An arginine projects from a loop of the sulfur carrier protein ThiS from Bacteroidales, placing a positive charge beside a nonpolar patch of isoleucines and alanines. This is the target site for an 84-residue helical minibinder.

Target sequence: MRITINNQPVELSGEYITIAQLMTERGVKSGGTAIALNNRIVRHENWETTKLNEGDSITLISAAFGG

Starting binder: SMKEEVRKALRFLIENMEKTDDIEVKRYLSNAFISLVKKGILDYVDDEIEKLAQKILVAIAQNLKELQKEAYRAFKKLEKKLNQ

Modelled complex:
Amino acid sequence: MRITINNQPVELSGEYITIAQLMTERGVKSGGTAIALNNRIVRHENWETTKLNEGDSITLISAAFGG
Amino acid sequence: SMKEEVRKALRFLIENMEKTDDIEVKRYLSNAFISLVKKGILDYVDDEIEKLAQKILVAIAQNLKELQKEAYRAFKKLEKKLNQ
Repeated sequence: MRITINNQPVELSGEYITIAQLMTERGVKSGGTAIALNNRIVRHENWETTKLNEGDSITLISAAFGG
Repeated sequence: SMKEEVRKALRFLIENMEKTDDIEVKRYLSNAFISLVKKGILDYVDDEIEKLAQKILVAIAQNLKELQKEAYRAFKKLEKKLNQ
């Protein structure tokens, strides 16, 4: 499955991958990170239930504060 | 109305951000948006303002790494309004 993260192409090695799994693989902490999927904000409480699909666009926004 | 002025400002910002390939113009427009957020422009949100603000914030986050902290704060402010 191919997606983009902040306009960079990323290849994922699974057919069922959630935002939460992607963030865990990338070492991204929820406290201090905002996520948009296809230009729409995805609340932290929905990360575990939001499945990624081929061609999805993820935007990560990280605060400098660390939370 | 305040909301109509907000819609006009956000449309201007995103349309011009999308029109240019010049990173310095994108930075200028991004800082203008951030200034408006600090003045409370996102205190008055409707469906169109929400969509425009999200598009602008995504563009900032993807193009201007030095503005990530400000973009994060604006996202959290908008996210809070979506719960209301």

Every structure and outcome here is computed, and none comes from an experiment. The binder meets the target with its third and fourth helices. All mutations are in the binder, and each variant is built from and compared with the best design so far, called the reference.

Relative to the starting design, would Gln68Lys be expected to raise or lower binding?

Prediction: Lower it, most likely by a lot. Gln68, on helix 4, hydrogen-bonds to the backbone of target Ser62, whereas the lysine variant cannot be placed reliably. The starting design may depend on that bond.

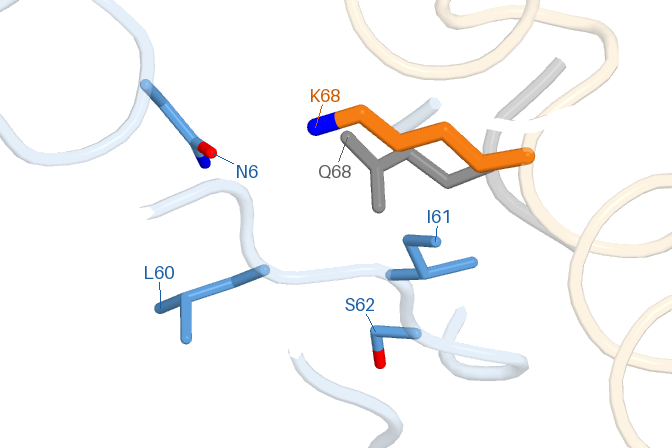
Gln68Lys near target Ile61 and Ser62, with the old side chain gray, the new one orange and target residues blue. In every panel, a dashed line is a polar contact in that particular model; the text follows the consensus of the predictions, so the two can differ.

Would Gln54Thr be a step backward for this binder?

Prediction: No, a step forward. Gln54, on helix 3, lies against target Ile41 and hydrogen-bonds to its backbone, while threonine rests on target Asn39 and Arg40. Binder Glu50 takes over the backbone bond, and target Arg40 gains a salt bridge from binder Asp47 and contact with binder Lys51. The shorter side chain probably lets its neighbors approach. This variant becomes the reference.

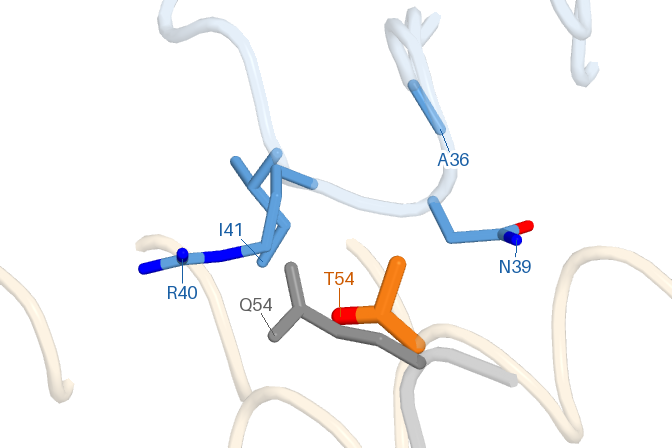
Gln54Thr beside target Asn39, Arg40 and Ile41.

Which direction does modelled binding move with Tyr72Leu?

Prediction: Downward. Tyr72, on helix 4, covers target Gly32, Thr33, Ala34, Ile61, Ser62 and Ala63. The smaller leucine touches the same residues, so the contacts do not explain the decline.

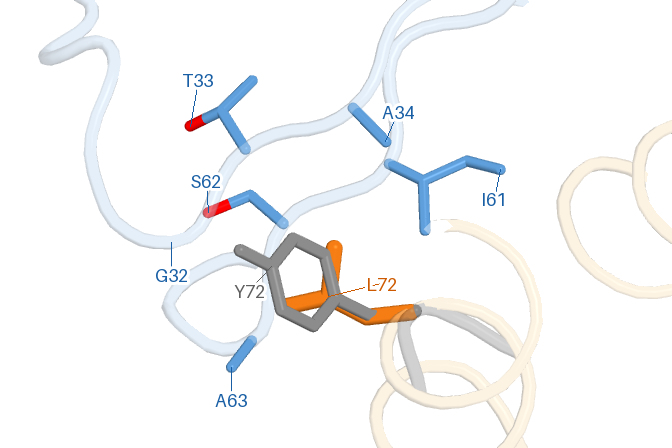
Tyr72Leu against target Gly32 to Ala34 and Ile61 to Ala63.

Does the Lys80Glu variant lose predicted affinity?

Prediction: No, affinity is roughly preserved. Neither side chain at this helix 4 position keeps in touch with the target, which may be why reversing the charge matters little. The reference retains Lys80.

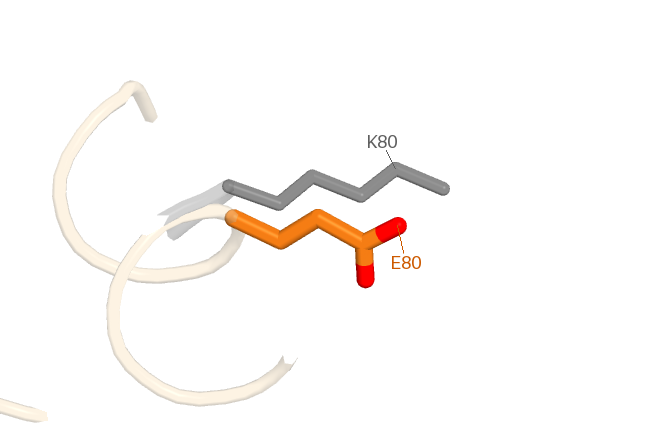
Lys80Glu, with no target residue near enough to draw.

Do Leu64Ile and Tyr72Leu together improve complementarity at the interface?

Prediction: No, computed binding worsens. Loop position 64 makes no lasting target contact either way. Leu72 keeps the tyrosine's contacts except target Ser62, while binder Gln68 loses its bond to that serine and binder Phe75 leaves target Ile35. The outcome resembles that of Tyr72Leu alone.

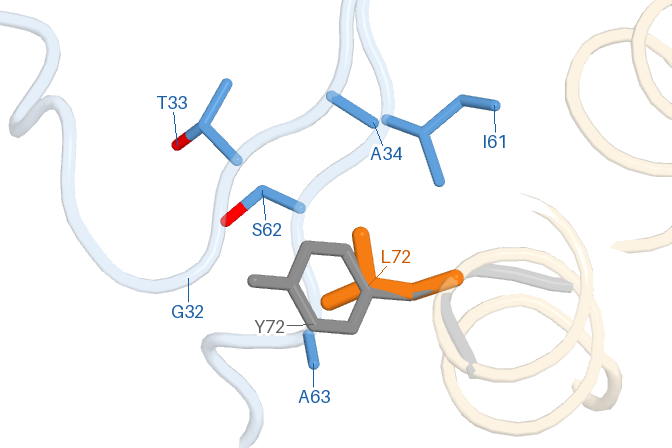
Tyr72Leu among target Gly32, Ala34, Ile61 and Ser62.

Is Tyr72Leu with Lys76Glu deleterious to predicted binding?

Prediction: No; it is advantageous. The contacts with target Ser62 and Ile35 go again, and binder Gln68 also leaves target Phe65. However, binder Glu79 now lies against target His44, hydrogen-bonding to its backbone and side chain. Glu76, on helix 4, only grazes target Gly32, where lysine had no regular partner.

Since Tyr72Leu alone is a setback, Lys76Glu makes the difference, perhaps because a more negative helix sits more comfortably near target Arg43 and His44. Both mutations enter the reference.

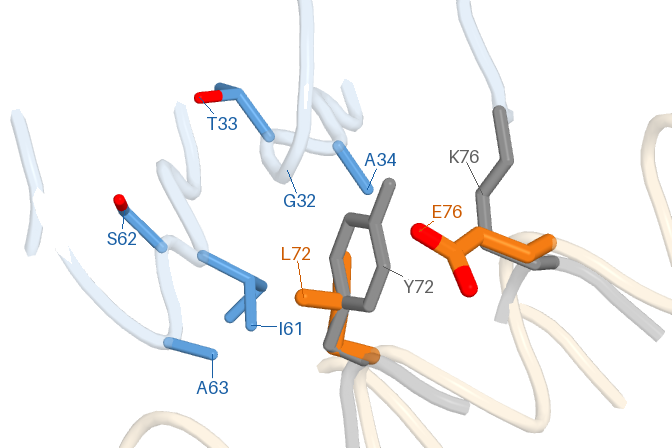
Tyr72Leu and Lys76Glu with target Gly32, Thr33, Ala34 and Ile61.

Relative to this reference, would Leu72Lys be expected to raise or lower binding?

Prediction: Lower it sharply, most likely. Lysine reaches target Ser62 but gives up leucine's contacts with target Thr33 and Ala34, and binder Glu79 loses the side chain of target His44. Burying a charge against this largely nonpolar patch is probably costly.

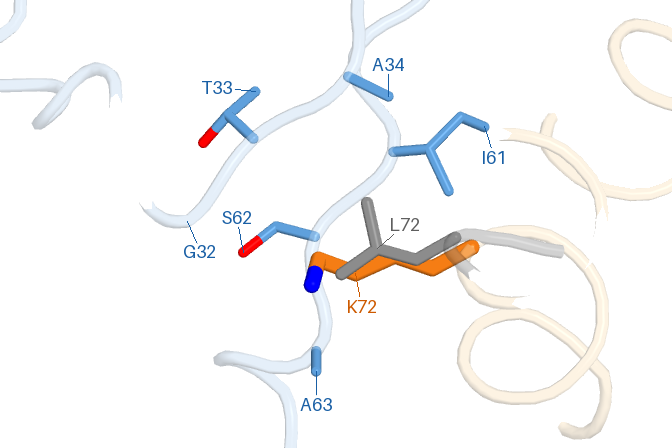
Leu72Lys facing target Thr33, Ala34, Ile61 and Ser62.

Would Gln68Phe with Glu79Tyr be a step backward?

Prediction: Yes, modelled binding worsens greatly. On helix 4, Gln68 now only brushes target Ile61, while Glu79 engages target Arg43 and His44. With both made aromatic, no dependable docking emerges. Glu79 has more to lose, though this pair cannot separate the effects.

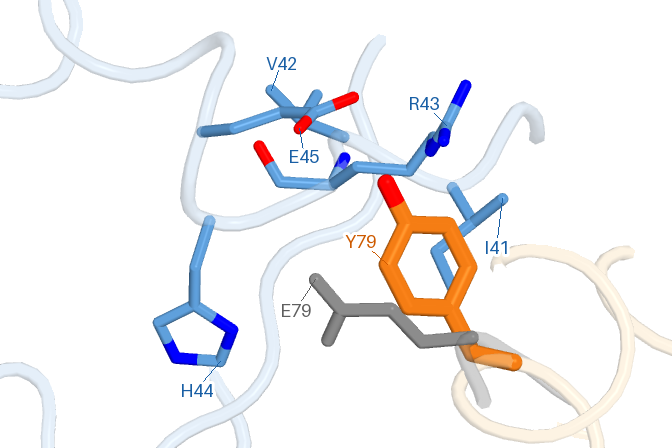
Glu79Tyr, overlaid on the earlier design's pose, near target Arg43, His44 and Glu45.

Which direction does computed binding move with Thr54Tyr and Ala61Gly?

Prediction: Steeply downward. In the reference, helix 3 sets Thr54 against target Asn39 and Arg40, and Ala61 against target Ile61. The variant's placement is uncertain. Tyrosine may crowd the target loop, while glycine removes a methyl group and tends to loosen helices, so either could be responsible.

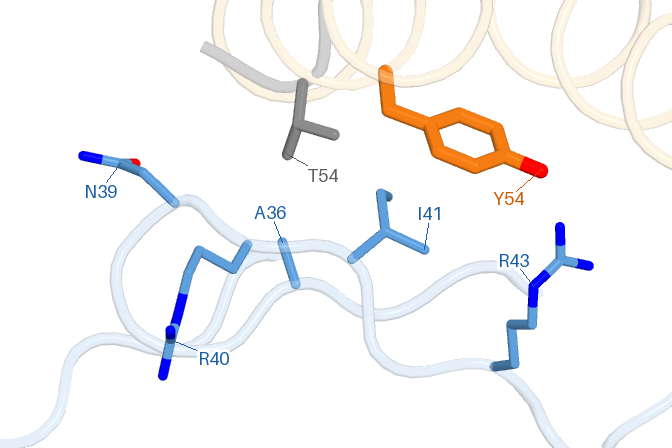
Thr54Tyr beside target Asn39, Arg40 and Ile41.

Does the variant with Glu50Lys and Leu72Ile lose predicted affinity?

Prediction: Yes, a great deal is lost. Glu50, on helix 3, forms a salt bridge with target Arg40 and accepts a backbone hydrogen bond from target Ile41. Lysine can do neither, and no convincing complex forms in the model. Isoleucine, branched nearer the backbone, might also fit leucine's patch less well.

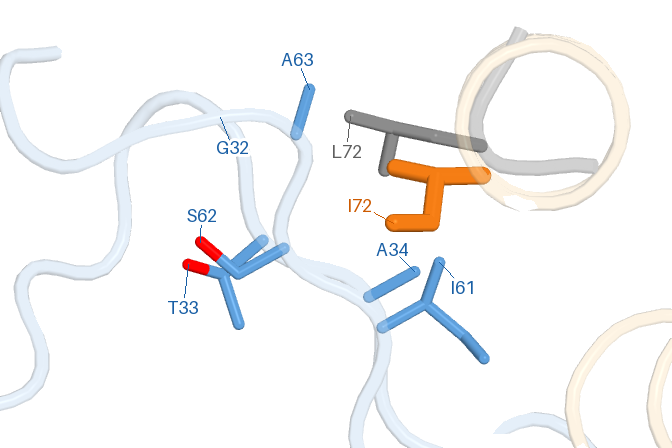
Leu72Ile, overlaid on the earlier design's pose, with target Gly32, Ala34 and Ile61.

Does Glu79Trp improve complementarity at the interface?

Prediction: No, expected binding is far worse. The variant has no well-defined position on the target. Tryptophan is bulky and lacks the carboxylate that hydrogen-bonds to target His44 next to the positive Arg43, which plausibly accounts for the loss.

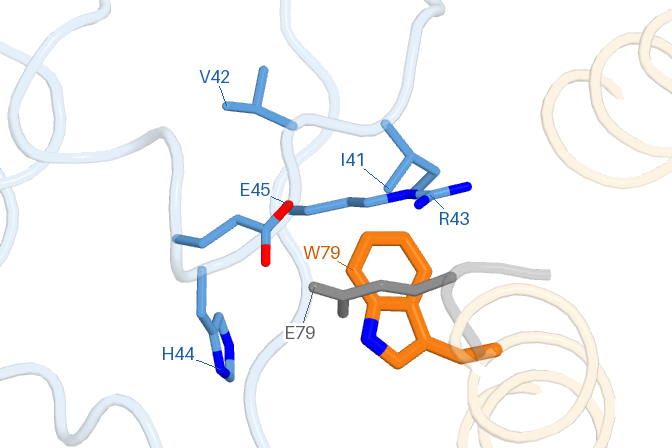
Glu79Trp near target Ile41, Arg43 and His44.

Is Glu79Tyr on its own deleterious to modelled binding?

Prediction: Yes, severely so. Again the binder cannot be docked with any certainty. Tyrosine's hydroxyl can hydrogen-bond, but on a large neutral ring it seems a poor substitute for glutamate at target His44. This mutation would suffice to explain the earlier result with Gln68Phe.

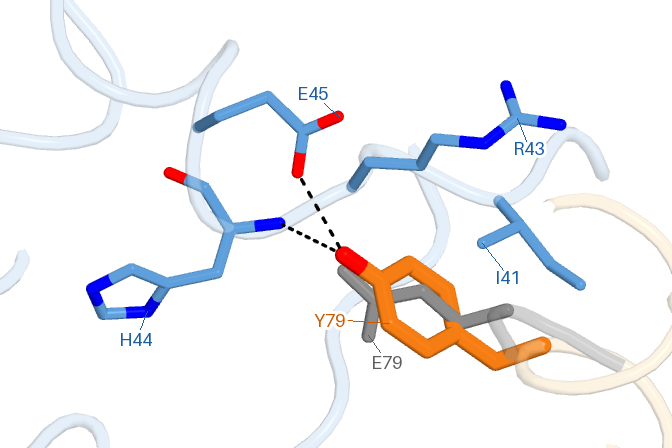
Glu79Tyr alongside target Arg43, His44 and Glu45.

Relative to the reference, would Val45Ile with Gln68Lys be expected to raise or lower binding?

Prediction: Raise it, most likely. Loop position 45 has no persistent target contact before or after, and either residue at 68 merely skims target Ile61. The contacts leave the gain unexplained, and neither mutation can take sole credit. Lys68, harmful in the starting design, may be tolerable now because the glutamine's bond to target Ser62 is already gone. Both mutations are carried forward.

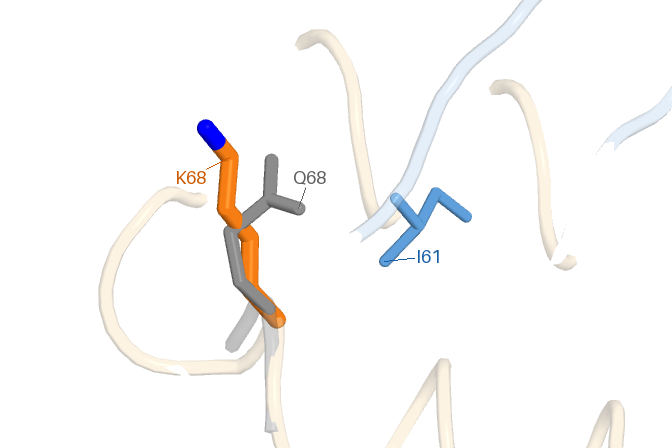
Gln68Lys next to target Ile61.

Would Leu72Tyr with Glu79Arg be a step backward?

Prediction: Yes, computed binding falls a long way. No trustworthy arrangement replaces the reference's hold on target Ala34, Ile61 and His44. Tyrosine has served at position 72 before, so suspicion falls on Arg79, which removes the carboxylate and could repel target Arg43, although it is not tested alone.

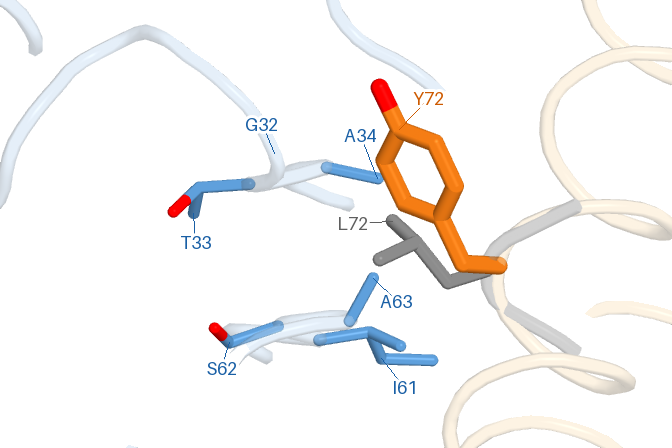
Leu72Tyr over target Gly32, Ala34, Ile61 and Ala63.

Which direction does predicted binding move with Val58Asn and Lys69Leu?

Prediction: Far downward. Val58, on helix 3, rests on target Thr59, whereas asparagine turns to target Asn39 and hydrogen-bonds to its backbone. On helix 4, Leu69 loses lysine's faint contact with target Ala64. The binder also sits differently, suggesting that the new bond cannot make up for disturbed packing.

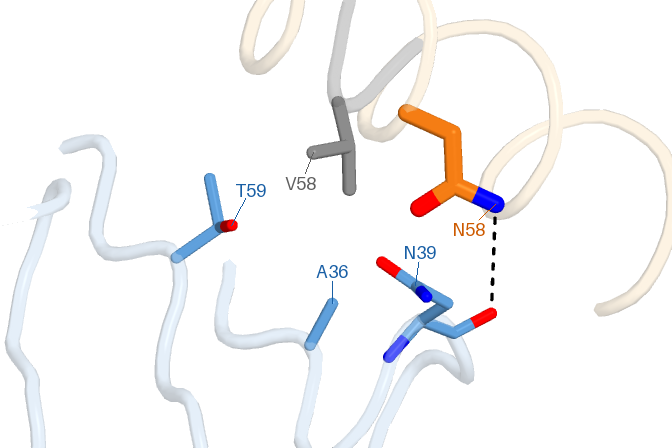
Val58Asn with target Ala36, Asn39 and Thr59.

Does the variant with Glu76Pro and Leu82Tyr lose modelled affinity?

Prediction: Yes, and the loss is large. Glu76 hardly reaches target Gly32, but Leu82, near the end of helix 4, leans on target Arg43 and bonds to it through its own backbone. The variant finds no clear docking position. Proline probably disrupts the helix, and tyrosine may be too large to replace leucine.

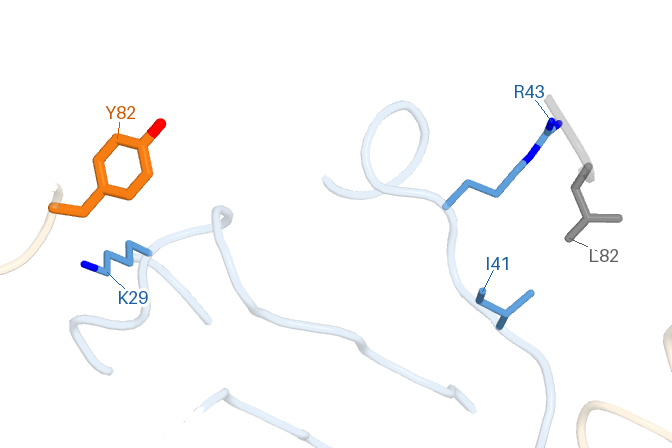
Leu82Tyr, overlaid on the earlier design's pose, near target Lys29, Ile41 and Arg43.

Do Glu50Pro and Leu72Tyr improve complementarity at the interface?

Prediction: No, computed binding is much worse. Tyr72 touches the same target residues as leucine, but Pro50 abandons glutamate's bonds to target Arg40 and Ile41, and binder Asp47 also loses its salt bridge to that arginine. These losses point toward the proline without isolating it.

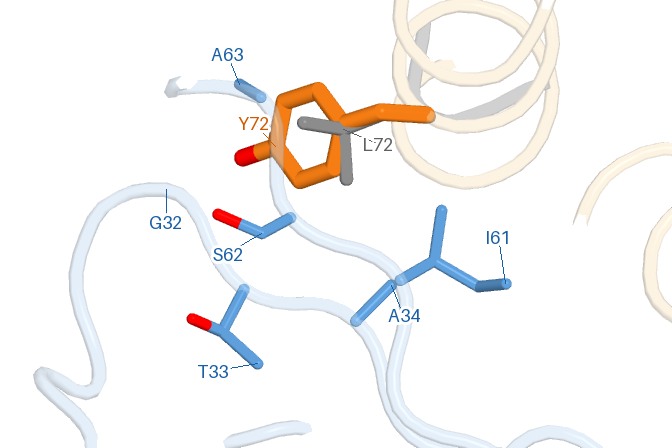
Leu72Tyr against target Thr33, Ala34, Ile61 and Ala63.

The best design overall carries Val45Ile, Gln54Thr, Gln68Lys, Tyr72Leu and Lys76Glu, and is predicted to be far better than the start.

Final binder: SMKEEVRKALRFLIENMEKTDDIEVKRYLSNAFISLVKKGILDYIDDEIEKLATKILVAIAQNLKELKKEALRAFEKLEKKLNQ

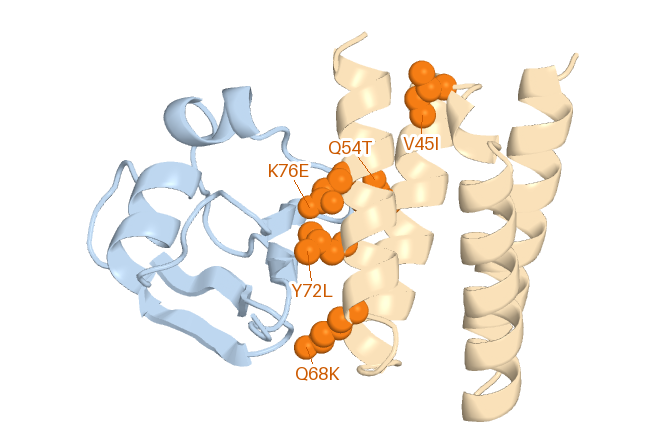
The final complex, with the target pale blue, the binder pale orange and side chains that differ from the start as orange spheres.

Against this target, the predictions favor a nonpolar center flanked by acidic side chains. In the center, binder Val58, Ala61, Leu72, Phe75 and Leu78 cover the surface around target Ala34, Ile41, Thr59 and Ile61. Position 72 suits an uncharged, hydrophobic residue, with leucine coming out ahead only when accompanied by Glu76.

On one flank, binder Asp47 and Glu50 pair with target Arg40, apparently helped by a compact threonine at 54. On the other, binder Glu79 hydrogen-bonds to target His44, while binder Leu82 and Asn83 hold target Arg43. The predictions argue directly against lysine at binder position 72 and large aromatics at 79. On the weaker evidence of paired mutations, they also discourage positive charge at 50 or 79, bulk at 54, a polar residue at 58, and proline or glycine within the contacting helices.